# An antibody Fv against ribosomal protein eL18, mutation by mutation

Our target is large ribosomal subunit protein eL18 from Methanosarcina acetivorans.

Target sequence: MGKKSLVKLTRKTNPRIVSLILTLKERANGDSAPIWKDIAKRLEAPSRNYAAVNISKINRHTAEDDVLLIPGKVLGAGLLDHPVTIAALTFSDSAFEKITEAGGKCLSLEEIMEANPKGSGIRIFR

Starting Fv, with heavy (HC) and light (LC) chains each numbered sequentially: VH: EVQLVQSGAEVKKPGSSVKVSCKASGGSFIKSRISWVRQAPGQGLEWMGGILVVIGDTNYAQKFQGRVTITADESTSTAYMELSSLRSEDTAVYYCARKVRIDDKLDVSWGQGTLVTVSS VL: NFMLTQPHSVSESPGKTVTISCTRSSGRITSENLYWYQQRPGSAPTTVIYRASELHSGVPDRFSGSIDSSSNSASLTISGLKTEDEADYYCQSFDGKLQVDVFGGGTKLTVL

This is the structural model for those sequences.
């Protein structure tokens, strides 16, 4: 781990985020999967810069069976009319309900890394 | 040029298991949903289950829950369906079907079918 | 779970128009997850319609599909019937909440 990355990591106060960043970097190296390194870099930034994505944007730009990774929060505004699988840091209660009712699935970033270690076929969405 | 090629016909004894393969070509296998559907002689189509390859997420019809296992191997672009504890009423043609987007159009292709005969 | 109900059989003369219905028993029928398949005797199914109304590649435009929300049903319409259209036709719908696919019972189309 480089000095610049270590400094950014020590500025994080949320131990889950620190642990997640370290896991992502380990997985990126071990599986030769640069997607996890890209996600780790996004999470090293201040939390105010994290993605915040509404259901309406997801509905407009995705199709049935798409698998998304959102490095941030999924918000509940709008309607979802098709099933998508979404991995994110967090989901609002409304977003979780709408995704599930449309037949989709909500995953943690840890869960999607375990399900697809190479990250192929996953679309990063912000 | 989307094609699904299934393994050959099988004759099985009651109580045994069968594993049918479905090799896909064309389109992105990782972005595919593969479904398994069977058809008993003179009967309609019956959904058994499916897999979303990207995350390995499986779903099964309640009738087959506990007896069917669906898997996918990205390296060979091949999906598998294994049905255990075979009975005579499992005699059917087993089809795989693949849903995948190609150039923003949905392609839904079917394999040629695999006859599985269960006889005592 | 839910059921998709189709008529057992329909028949019509060459050149005419036939409509095959597919009614969902519970829950709302939607276009995103509705498919139509054709199966000729002794053959694997082929896909005719996806998303309730979109033609699969290579399907003639005399085939069309629609949804009627008030009757909770879908329809497959075949105009200019040809003898080669004689087949079994199945509708299918995916329920994302239940994570299941359901096939209709199938409709045998006879072209007299």
């Amino acid at each position: 781990m480089g000095k610049k990355s270590l400094v950014k990591l020590t500025r994080k106060t949320n131990p889950r985020i620190v642990s997640l960043i370290l896991t992502l970097k380990e997985r990126a190296n071990g599986d030769s999967a640069p997607i996890w390194k890209d996600i780790a870099k996004r999470l090293e930034a201040p939390s105010r810069n994290y993605a915040a994505v509404n259901i309406s944007k997801i509905n407009r730009h995705t199709a049935e069976d798409d698998v998304l990774l959102i490095p941030g929060k999924v918000l509940g505004a709008g309607l979802l009319d098709h099933p998508v699988t979404i991995a994110a840091l967090t989901f609002s209660d409304s977003a979780f309900e709408k995704i599930t009712e449309a037949g989709g699935k909500c995953l943690s970033l840890e869960e999607i890394m375990e399900a697809n270690p190479k990250g192929s076929g996953i679309r990063i969405f912000r | 040029e989307v094609q699904l090629v299934q393994s050959g016909a099988e004759v099985k004894k009651p109580g045994s298991s069968v594993k049918v393969s479905c090799k896909a070509s064309g389109g992105s296998f990782i972005k595919s949903r593969i479904s398994w559907v069977r058809q008993a002689p003179g009967q309609g189509l019956e959904w058994m289950g499916g897999i979303l390859v990207v995350i390995g997420d499986t779903n099964y019809a309640q009738k087959f829950q506990g007896r069917v296992t669906i898997t996918a191997d990205e390296s060979t672009s091949t999906a598998y369906m294994e049905l255990s504890s075979l009975r005579s009423e499992d005699t059917a043609v087993y089809y795989c079907a693949r849903k995948v987007r190609i150039d923003d159009k949905l392609d839904v292709s079917w394999g040629q079918g695999t006859l599985v005969t269960v006889s005592s | 779970n839910f059921m998709l109900t189709q008529p057992h059989s329909v028949s019509e003369s060459p050149g005419k128009t036939v409509t095959i219905s597919c009614t969902r028993s519970s829950g709302r029928i939607t276009s995103e997850n509705l498919y139509w398949y054709q199966q000729r005797p002794g053959s694997a199914p082929t896909t005719v319609i996806y998303r309730a109304s979109e033609l699969h590649s290579g399907v003639p435009d005399r085939f069309s599909g629609s949804i009627d929300s008030s009757s909770n049903s879908a329809s497959l319409t075949i105009s200019g019937l040809k003898t080669e259209d004689e087949a079994d036709y199945y509708c299918q719908s995916f329920d994302g909440k239940l994570q299941v696919d359901v096939f209709g019972g199938g409709t045998k189309l006879t072209v007299l």

All structures and binding outcomes here are predictions, and experiments might disagree.

## Round 1: HC Lys31→Asn

Following HC Lys31→Asn, we expect the target to be bound about as well as by the start, our first working design. In CDR-H1, the lysine rests against target Gly121, whereas asparagine hydrogen-bonds to that glycine's backbone. The trade looks even, so we keep lysine.

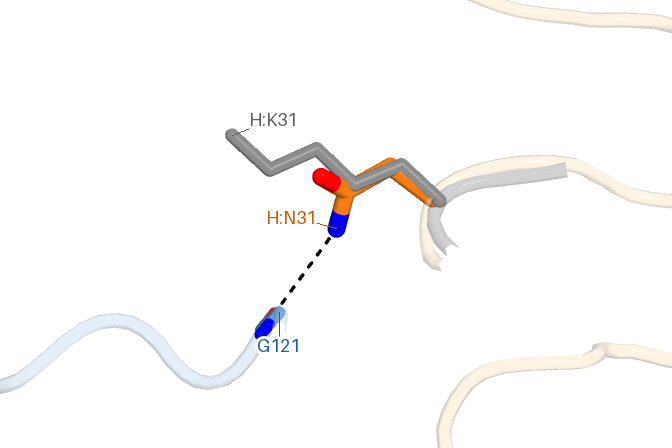
HC Lys31→Asn beside target Gly121, with the old side chain gray, the new one orange and the target blue. Only one of the repeated predictions is pictured each time, with dashes for its possible hydrogen bonds; the description keeps to bonds found in a majority of the models.

## Round 2: LC Gly96→Lys

We flag LC Gly96→Lys as probably tighter than the working design, by prediction. This CDR-L3 glycine only grazes target Ala102 and Gly103, while lysine settles against both. No salt bridge appears, so the benefit may come simply from having a side chain here. We carry it forward.

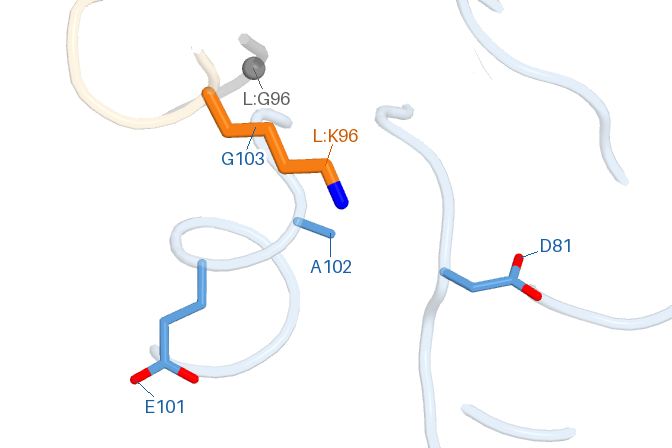
LC Gly96→Lys with target Asp81, Glu101, Ala102 and Gly103.

## Round 3: HC Arg33→Tyr

HC Arg33→Tyr is predicted to leave our binder far less able to bind the target. The CDR-H1 arginine lies against target Asp65 and pairs with its charge, but tyrosine hardly meets it. Leaving that carboxylate without a polar partner at this position is a likely cause. Arginine stays.

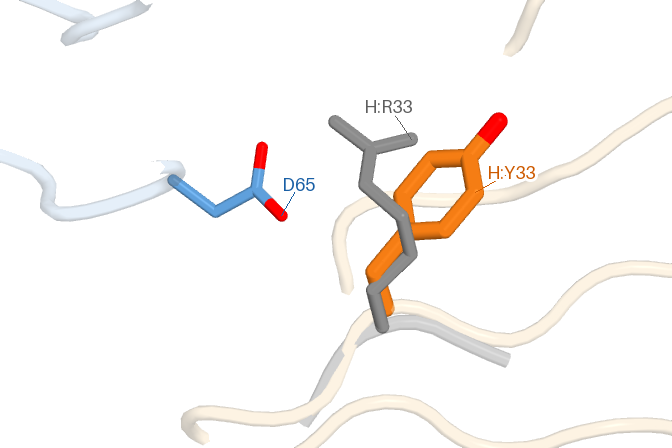
HC Arg33→Tyr beside target Asp65.

## Round 4: HC Ile30→Thr/HC Val54→Ile

Set against the working design, HC Ile30→Thr/HC Val54→Ile is modelled as a roughly equivalent binder. In CDR-H1, threonine keeps target Ser120 but lets go of Gly121. In CDR-H2, isoleucine retains valine's contacts with target Val67 and Gly121 and its backbone hydrogen bond to Asn116, and also reaches Ile122. The changes may cancel, or both may matter little. We adopt neither.

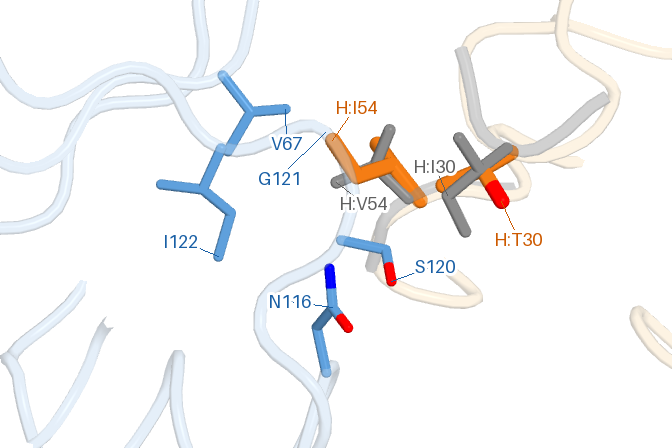
HC Ile30→Thr/HC Val54→Ile with target Val67, Asn116, Ser120, Gly121 and Ile122.

## Round 5: HC Ile30→Tyr

Where does HC Ile30→Tyr stand? It underperforms the working design in predicted binding. Tyrosine still touches target Ser120, but both it and HC Lys31 lose target Gly121. Threonine also gave up that glycine without an evident penalty, so perhaps the trouble is a bulky ring disturbing its neighbors. We keep isoleucine.

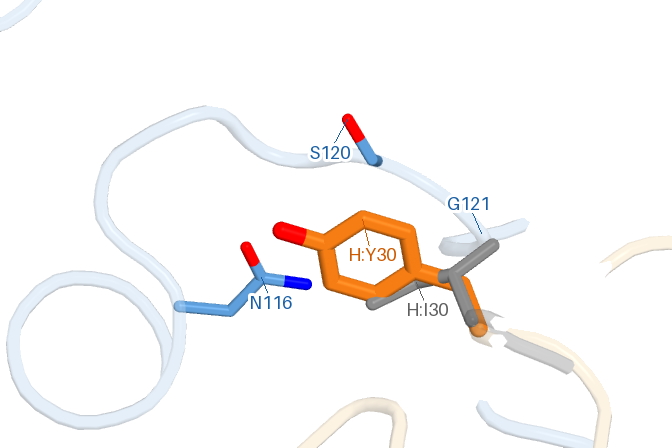
HC Ile30→Tyr with target Asn116, Ser120 and Gly121.

## Round 6: LC Gln99→Arg/LC Asp101→Trp

We examine binding for LC Gln99→Arg/LC Asp101→Trp, and the computed result is a gain. Both sit in CDR-L3. Arginine preserves glutamine's hydrogen bond to the backbone of target Gly103 and adds packing there, despite the like charge of target Lys105 nearby. The aspartate had no stable contact, whereas tryptophan leans on target Glu64.

Replacing an acid with a broad ring near a glutamate makes chemical sense, but we cannot divide the credit. Both join the working design.

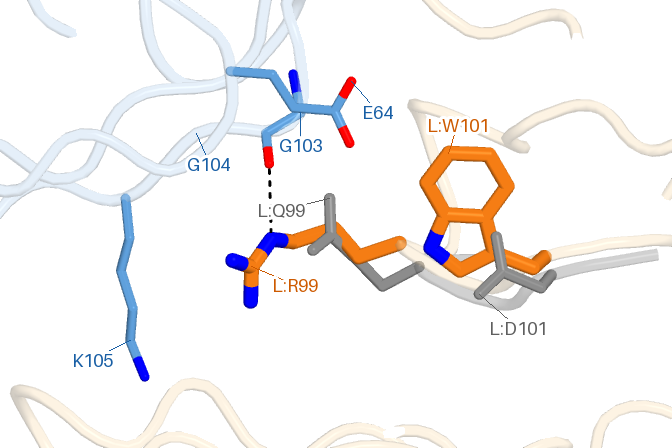
LC Gln99→Arg/LC Asp101→Trp with target Glu64, Gly103, Gly104 and Lys105.

## Round 7: HC Ile30→Gln/LC Lys96→Val

Following HC Ile30→Gln/LC Lys96→Val, we expect the target to be bound less well than by the working design. Glutamine stays against target Ser120 and adds a hydrogen bond to its backbone, while valine, like lysine, touches target Ala102. Elsewhere, HC Lys31, HC Arg33 and HC Ile55 lose some packing. That may explain the drop, though we cannot blame either mutation alone. Both are set aside.

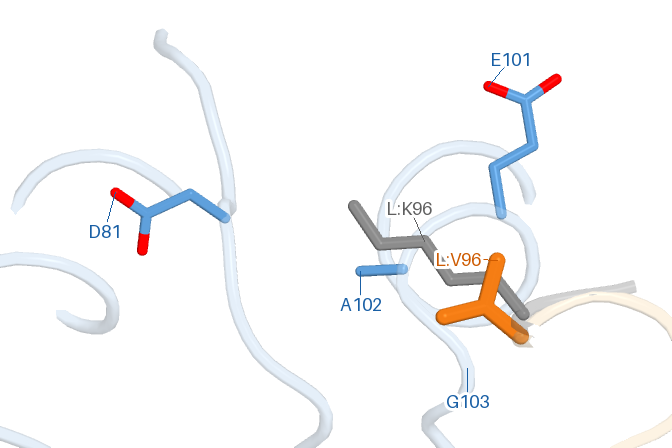
LC Lys96→Val with target Asp81, Glu101, Ala102 and Gly103.

## Round 8: HC Asp107→Glu

The prediction flags HC Asp107→Glu as probably indistinguishable from the working design. Neither acid makes lasting contact with the target from this CDR-H3 position, so a longer chain with the same charge presumably changes little. Aspartate remains.

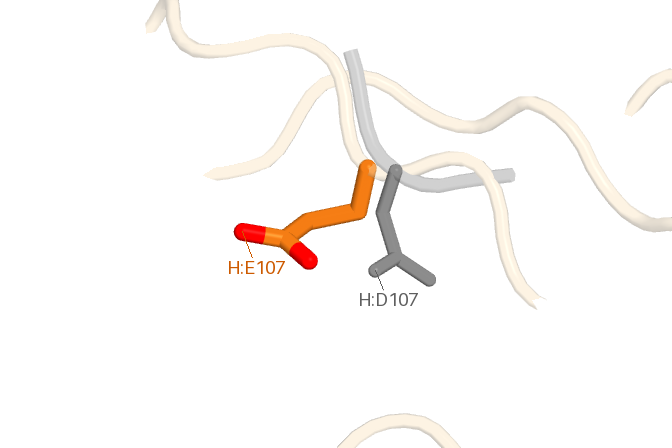
HC Asp107→Glu, with no target residue close enough to draw.

## Round 9: LC Asn33→Leu

LC Asn33→Leu is predicted to leave our binder better able to bind the target. In CDR-L1, asparagine merely brushes target Glu64 and Pro83, and leucine fits against both. A proline ring and the carbon stretch of a glutamate offer nonpolar surface, which plausibly suits leucine better than an amide. We take it forward.

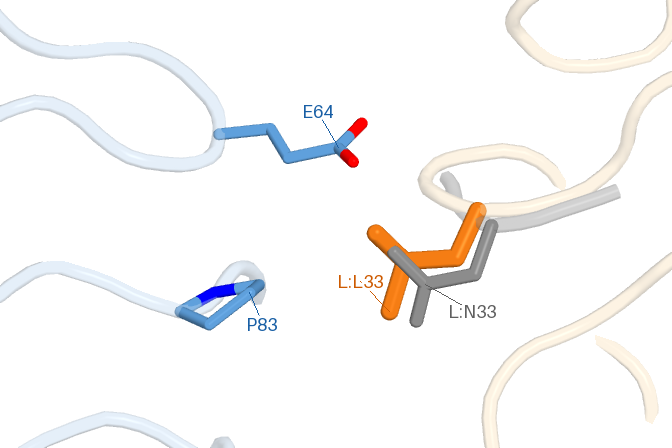
LC Asn33→Leu with target Glu64 and Pro83.

## Round 10: HC Arg33→Ser/HC Val54→Asn

Compared with the working design, HC Arg33→Ser/HC Val54→Asn is computed to be a similar binder. Serine gives up arginine's packing and salt bridge with target Asp65 but hydrogen-bonds to it, which tyrosine did not. Asparagine keeps target Val67 and the backbone bond to Asn116, and trades packing against Gly121 for hydrogen bonds to Asn116 and the backbones of Ser120 and Gly121.

Serine's bond may suffice, or asparagine may be compensating. We keep neither.

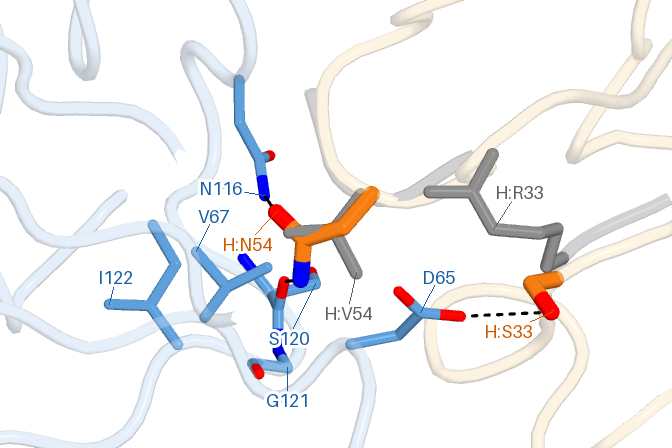
HC Arg33→Ser/HC Val54→Asn with target Asp65, Val67, Asn116, Ser120 and Gly121.

## Round 11: HC Val54→Met

As for HC Val54→Met, its predicted standing about matches the working design. Methionine preserves valine's contacts and extends to target Ile122, as isoleucine did. Meanwhile HC Lys31 loses target Gly121, and HC Arg101 loses its salt bridge to target Asp66. The extra reach brings no apparent net benefit, so valine stays.

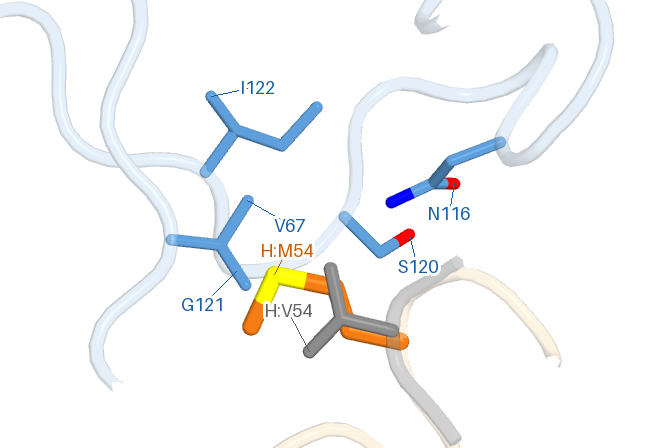
HC Val54→Met with target Val67, Asn116, Gly121 and Ile122.

## Round 12: HC Arg33→Lys

Examining binding for HC Arg33→Lys, we get a modelled result of near parity. Lysine lacks arginine's packing against target Asp65 but maintains the salt bridge. This suggests that the polar interaction matters more than arginine's particular shape. The working design is unchanged.

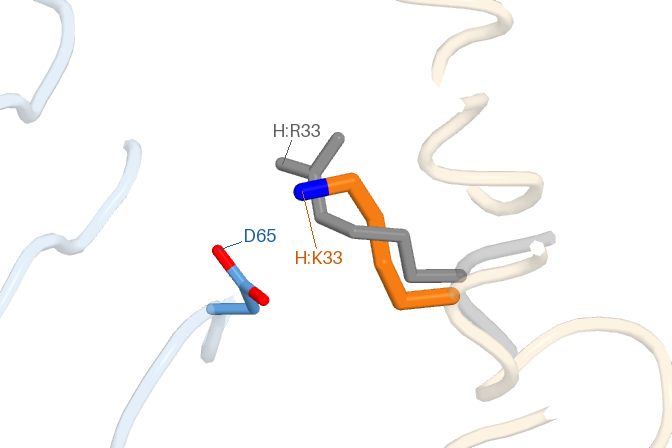
HC Arg33→Lys beside target Asp65.

## Round 13: HC Val54→Ala/HC Arg101→His

After HC Val54→Ala/HC Arg101→His, we expect the target to be bound about as well as before. Alanine loses the packing against target Val67 and Gly121, yet the backbone hydrogen bond to Asn116 survives. In CDR-H3, histidine forfeits the salt bridge to target Asp66, stays against Ala63 and picks up Glu64. The lost contacts seem dispensable, at least in this combination. Neither mutation is retained.

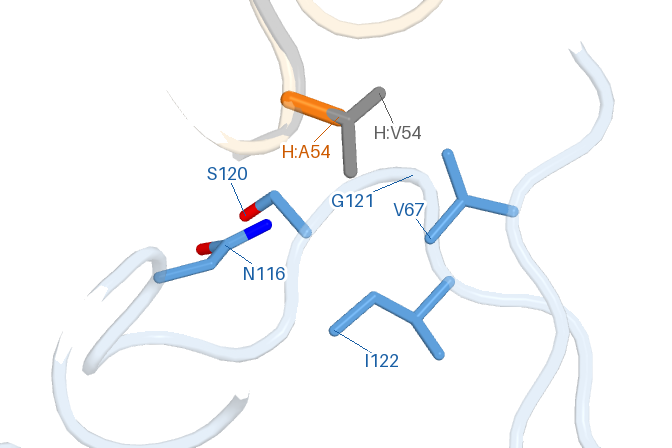
HC Val54→Ala with target Val67, Asn116, Gly121 and Ile122.

## Round 14: LC Lys96→Ala

We flag LC Lys96→Ala as probably no different from the working design in predicted binding. Alanine touches target Ala102 just as lysine does. A methyl group appears sufficient, which supports the idea that lysine's advantage over glycine owes little to charge. With nothing gained, lysine stays.

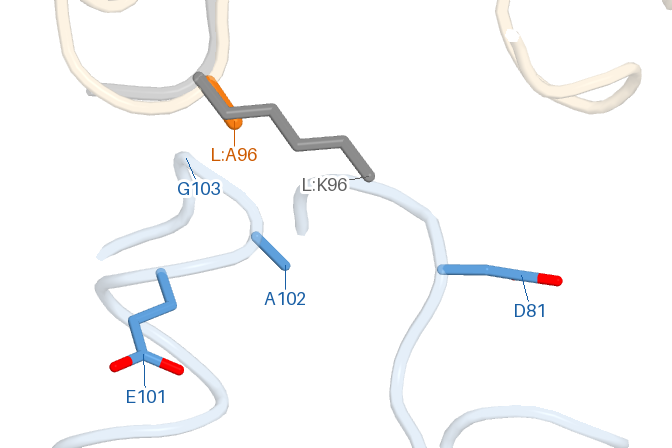
LC Lys96→Ala with target Asp81, Glu101, Ala102 and Gly103.

## Round 15: HC Ile55→Val/HC Lys99→Arg

HC Ile55→Val/HC Lys99→Arg is predicted to leave our binder slightly less able to bind. In CDR-H2, the shorter valine leaves target Thr85 and Ala115 and meets Ile112. In CDR-H3, lysine's salt bridge to target Glu64 becomes an arginine network spanning Glu64 and Asp65.

However, HC Arg33 and HC Leu52 lose their packing against target Asp65, and HC Arg101 loses its bridge to target Asp66. Either the trimmed side chain or crowding around the acids could account for the small cost. We pass on both.

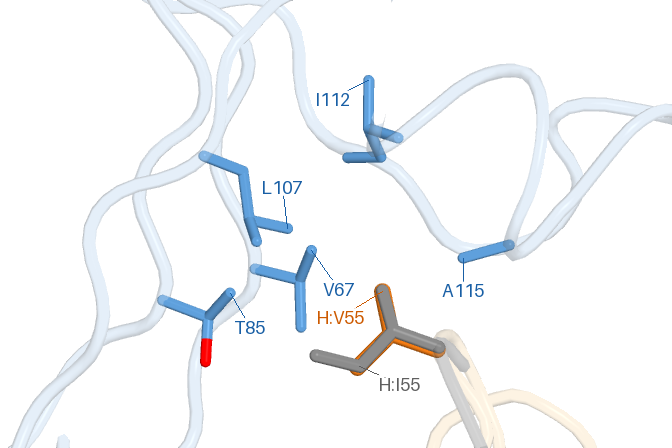
HC Ile55→Val with target Val67, Thr85, Leu107, Ile112 and Ala115.

## Round 16: HC Ile55→Leu/HC Asp57→Trp

Set against the working design, HC Ile55→Leu/HC Asp57→Trp is modelled as a weaker binder. Leucine holds target Thr85 but exchanges Ala115 for Val67. Tryptophan, also in CDR-H2, spreads over target Thr85, Lys105 and Leu107, sacrificing aspartate's salt bridge to Lys105. Added packing may not repay the lost charge pair, although leucine could contribute too. Neither goes forward.

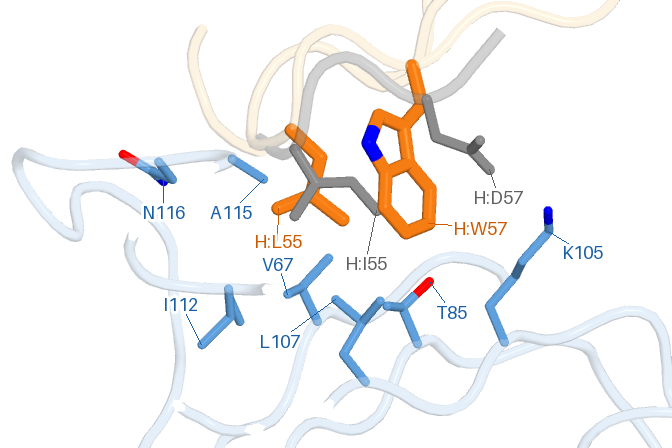
HC Ile55→Leu/HC Asp57→Trp with target Val67, Thr85, Lys105, Leu107 and Ala115.

## Round 17: LC Lys96→Pro

And where does LC Lys96→Pro stand? It roughly matches the working design in computed binding. Proline maintains lysine's contact with target Ala102, so the loop seems to accept a rigid, uncharged residue here. We stay with lysine.

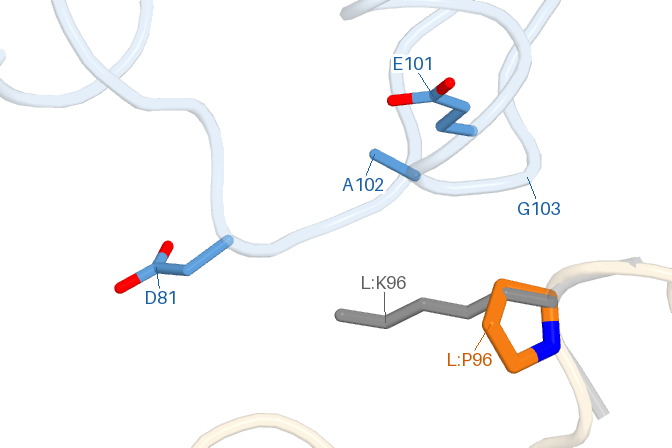
LC Lys96→Pro with target Asp81, Glu101, Ala102 and Gly103.

## Round 18: LC Lys96→Ala/LC Leu98→Thr

When we examine binding for LC Lys96→Ala/LC Leu98→Thr, the predicted result is about level with the working design. Alanine again meets target Ala102, and neither leucine nor threonine engages the target consistently from its place in CDR-L3. Since alanine alone is neutral, threonine appears neutral too. We adopt neither.

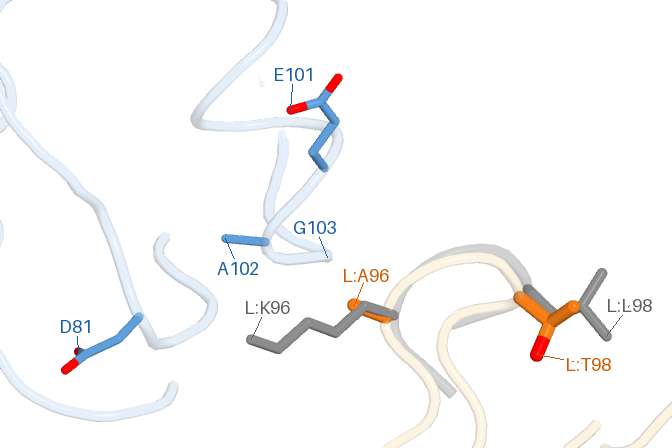
LC Lys96→Ala/LC Leu98→Thr with target Asp81, Glu101, Ala102 and Gly103.

## LC Gly96→Lys/LC Gln99→Arg/LC Asp101→Trp/LC Asn33→Leu together

Our best design overall combines these four mutations. It is predicted to bind far better than the start, and its interface is modelled with confidence.

Final sequence: VH: EVQLVQSGAEVKKPGSSVKVSCKASGGSFIKSRISWVRQAPGQGLEWMGGILVVIGDTNYAQKFQGRVTITADESTSTAYMELSSLRSEDTAVYYCARKVRIDDKLDVSWGQGTLVTVSS VL: NFMLTQPHSVSESPGKTVTISCTRSSGRITSELLYWYQQRPGSAPTTVIYRASELHSGVPDRFSGSIDSSSNSASLTISGLKTEDEADYYCQSFDKKLRVWVFGGGTKLTVL

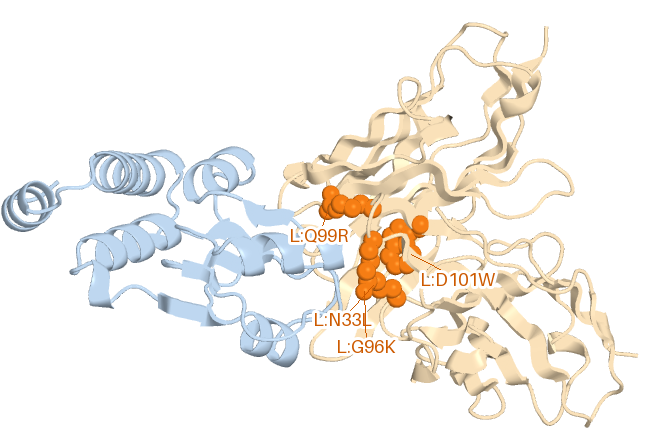
The whole final complex, with the target pale blue, the binder pale orange and side chains that differ from the start as orange spheres.

So what does this target want? Along its acidic loop, the predictions favor a polar partner for target Asp65 at HC position 33. Arginine or lysine serves, while serine is tested only alongside another mutation. HC Lys99 and HC Arg101 pair with target Glu64 and Asp66, though the latter bridge seems expendable.

Elsewhere on the heavy chain, they favor keeping HC Ile30 against target Ser120, HC Ile55 against target Thr85 and Ala115, and HC Asp57 opposite target Lys105, although the evidence for the last two comes from paired mutations. HC position 54 is permissive, with every variant preserving the backbone bond to target Asn116.

On the light chain, the predictions favor filling out loose contacts. That means leucine at LC position 33 against target Glu64 and Pro83, and a side chain at LC position 96 that reaches target Ala102, whether lysine, alanine or proline. It also means LC Arg99 and LC Trp101 as a pair, meeting target Gly103 and Glu64.

They steer us away from tyrosine at HC position 33 above all, and from tyrosine at HC position 30 or glycine at LC position 96. They also caution against adding contacts where doing so displaces existing ones.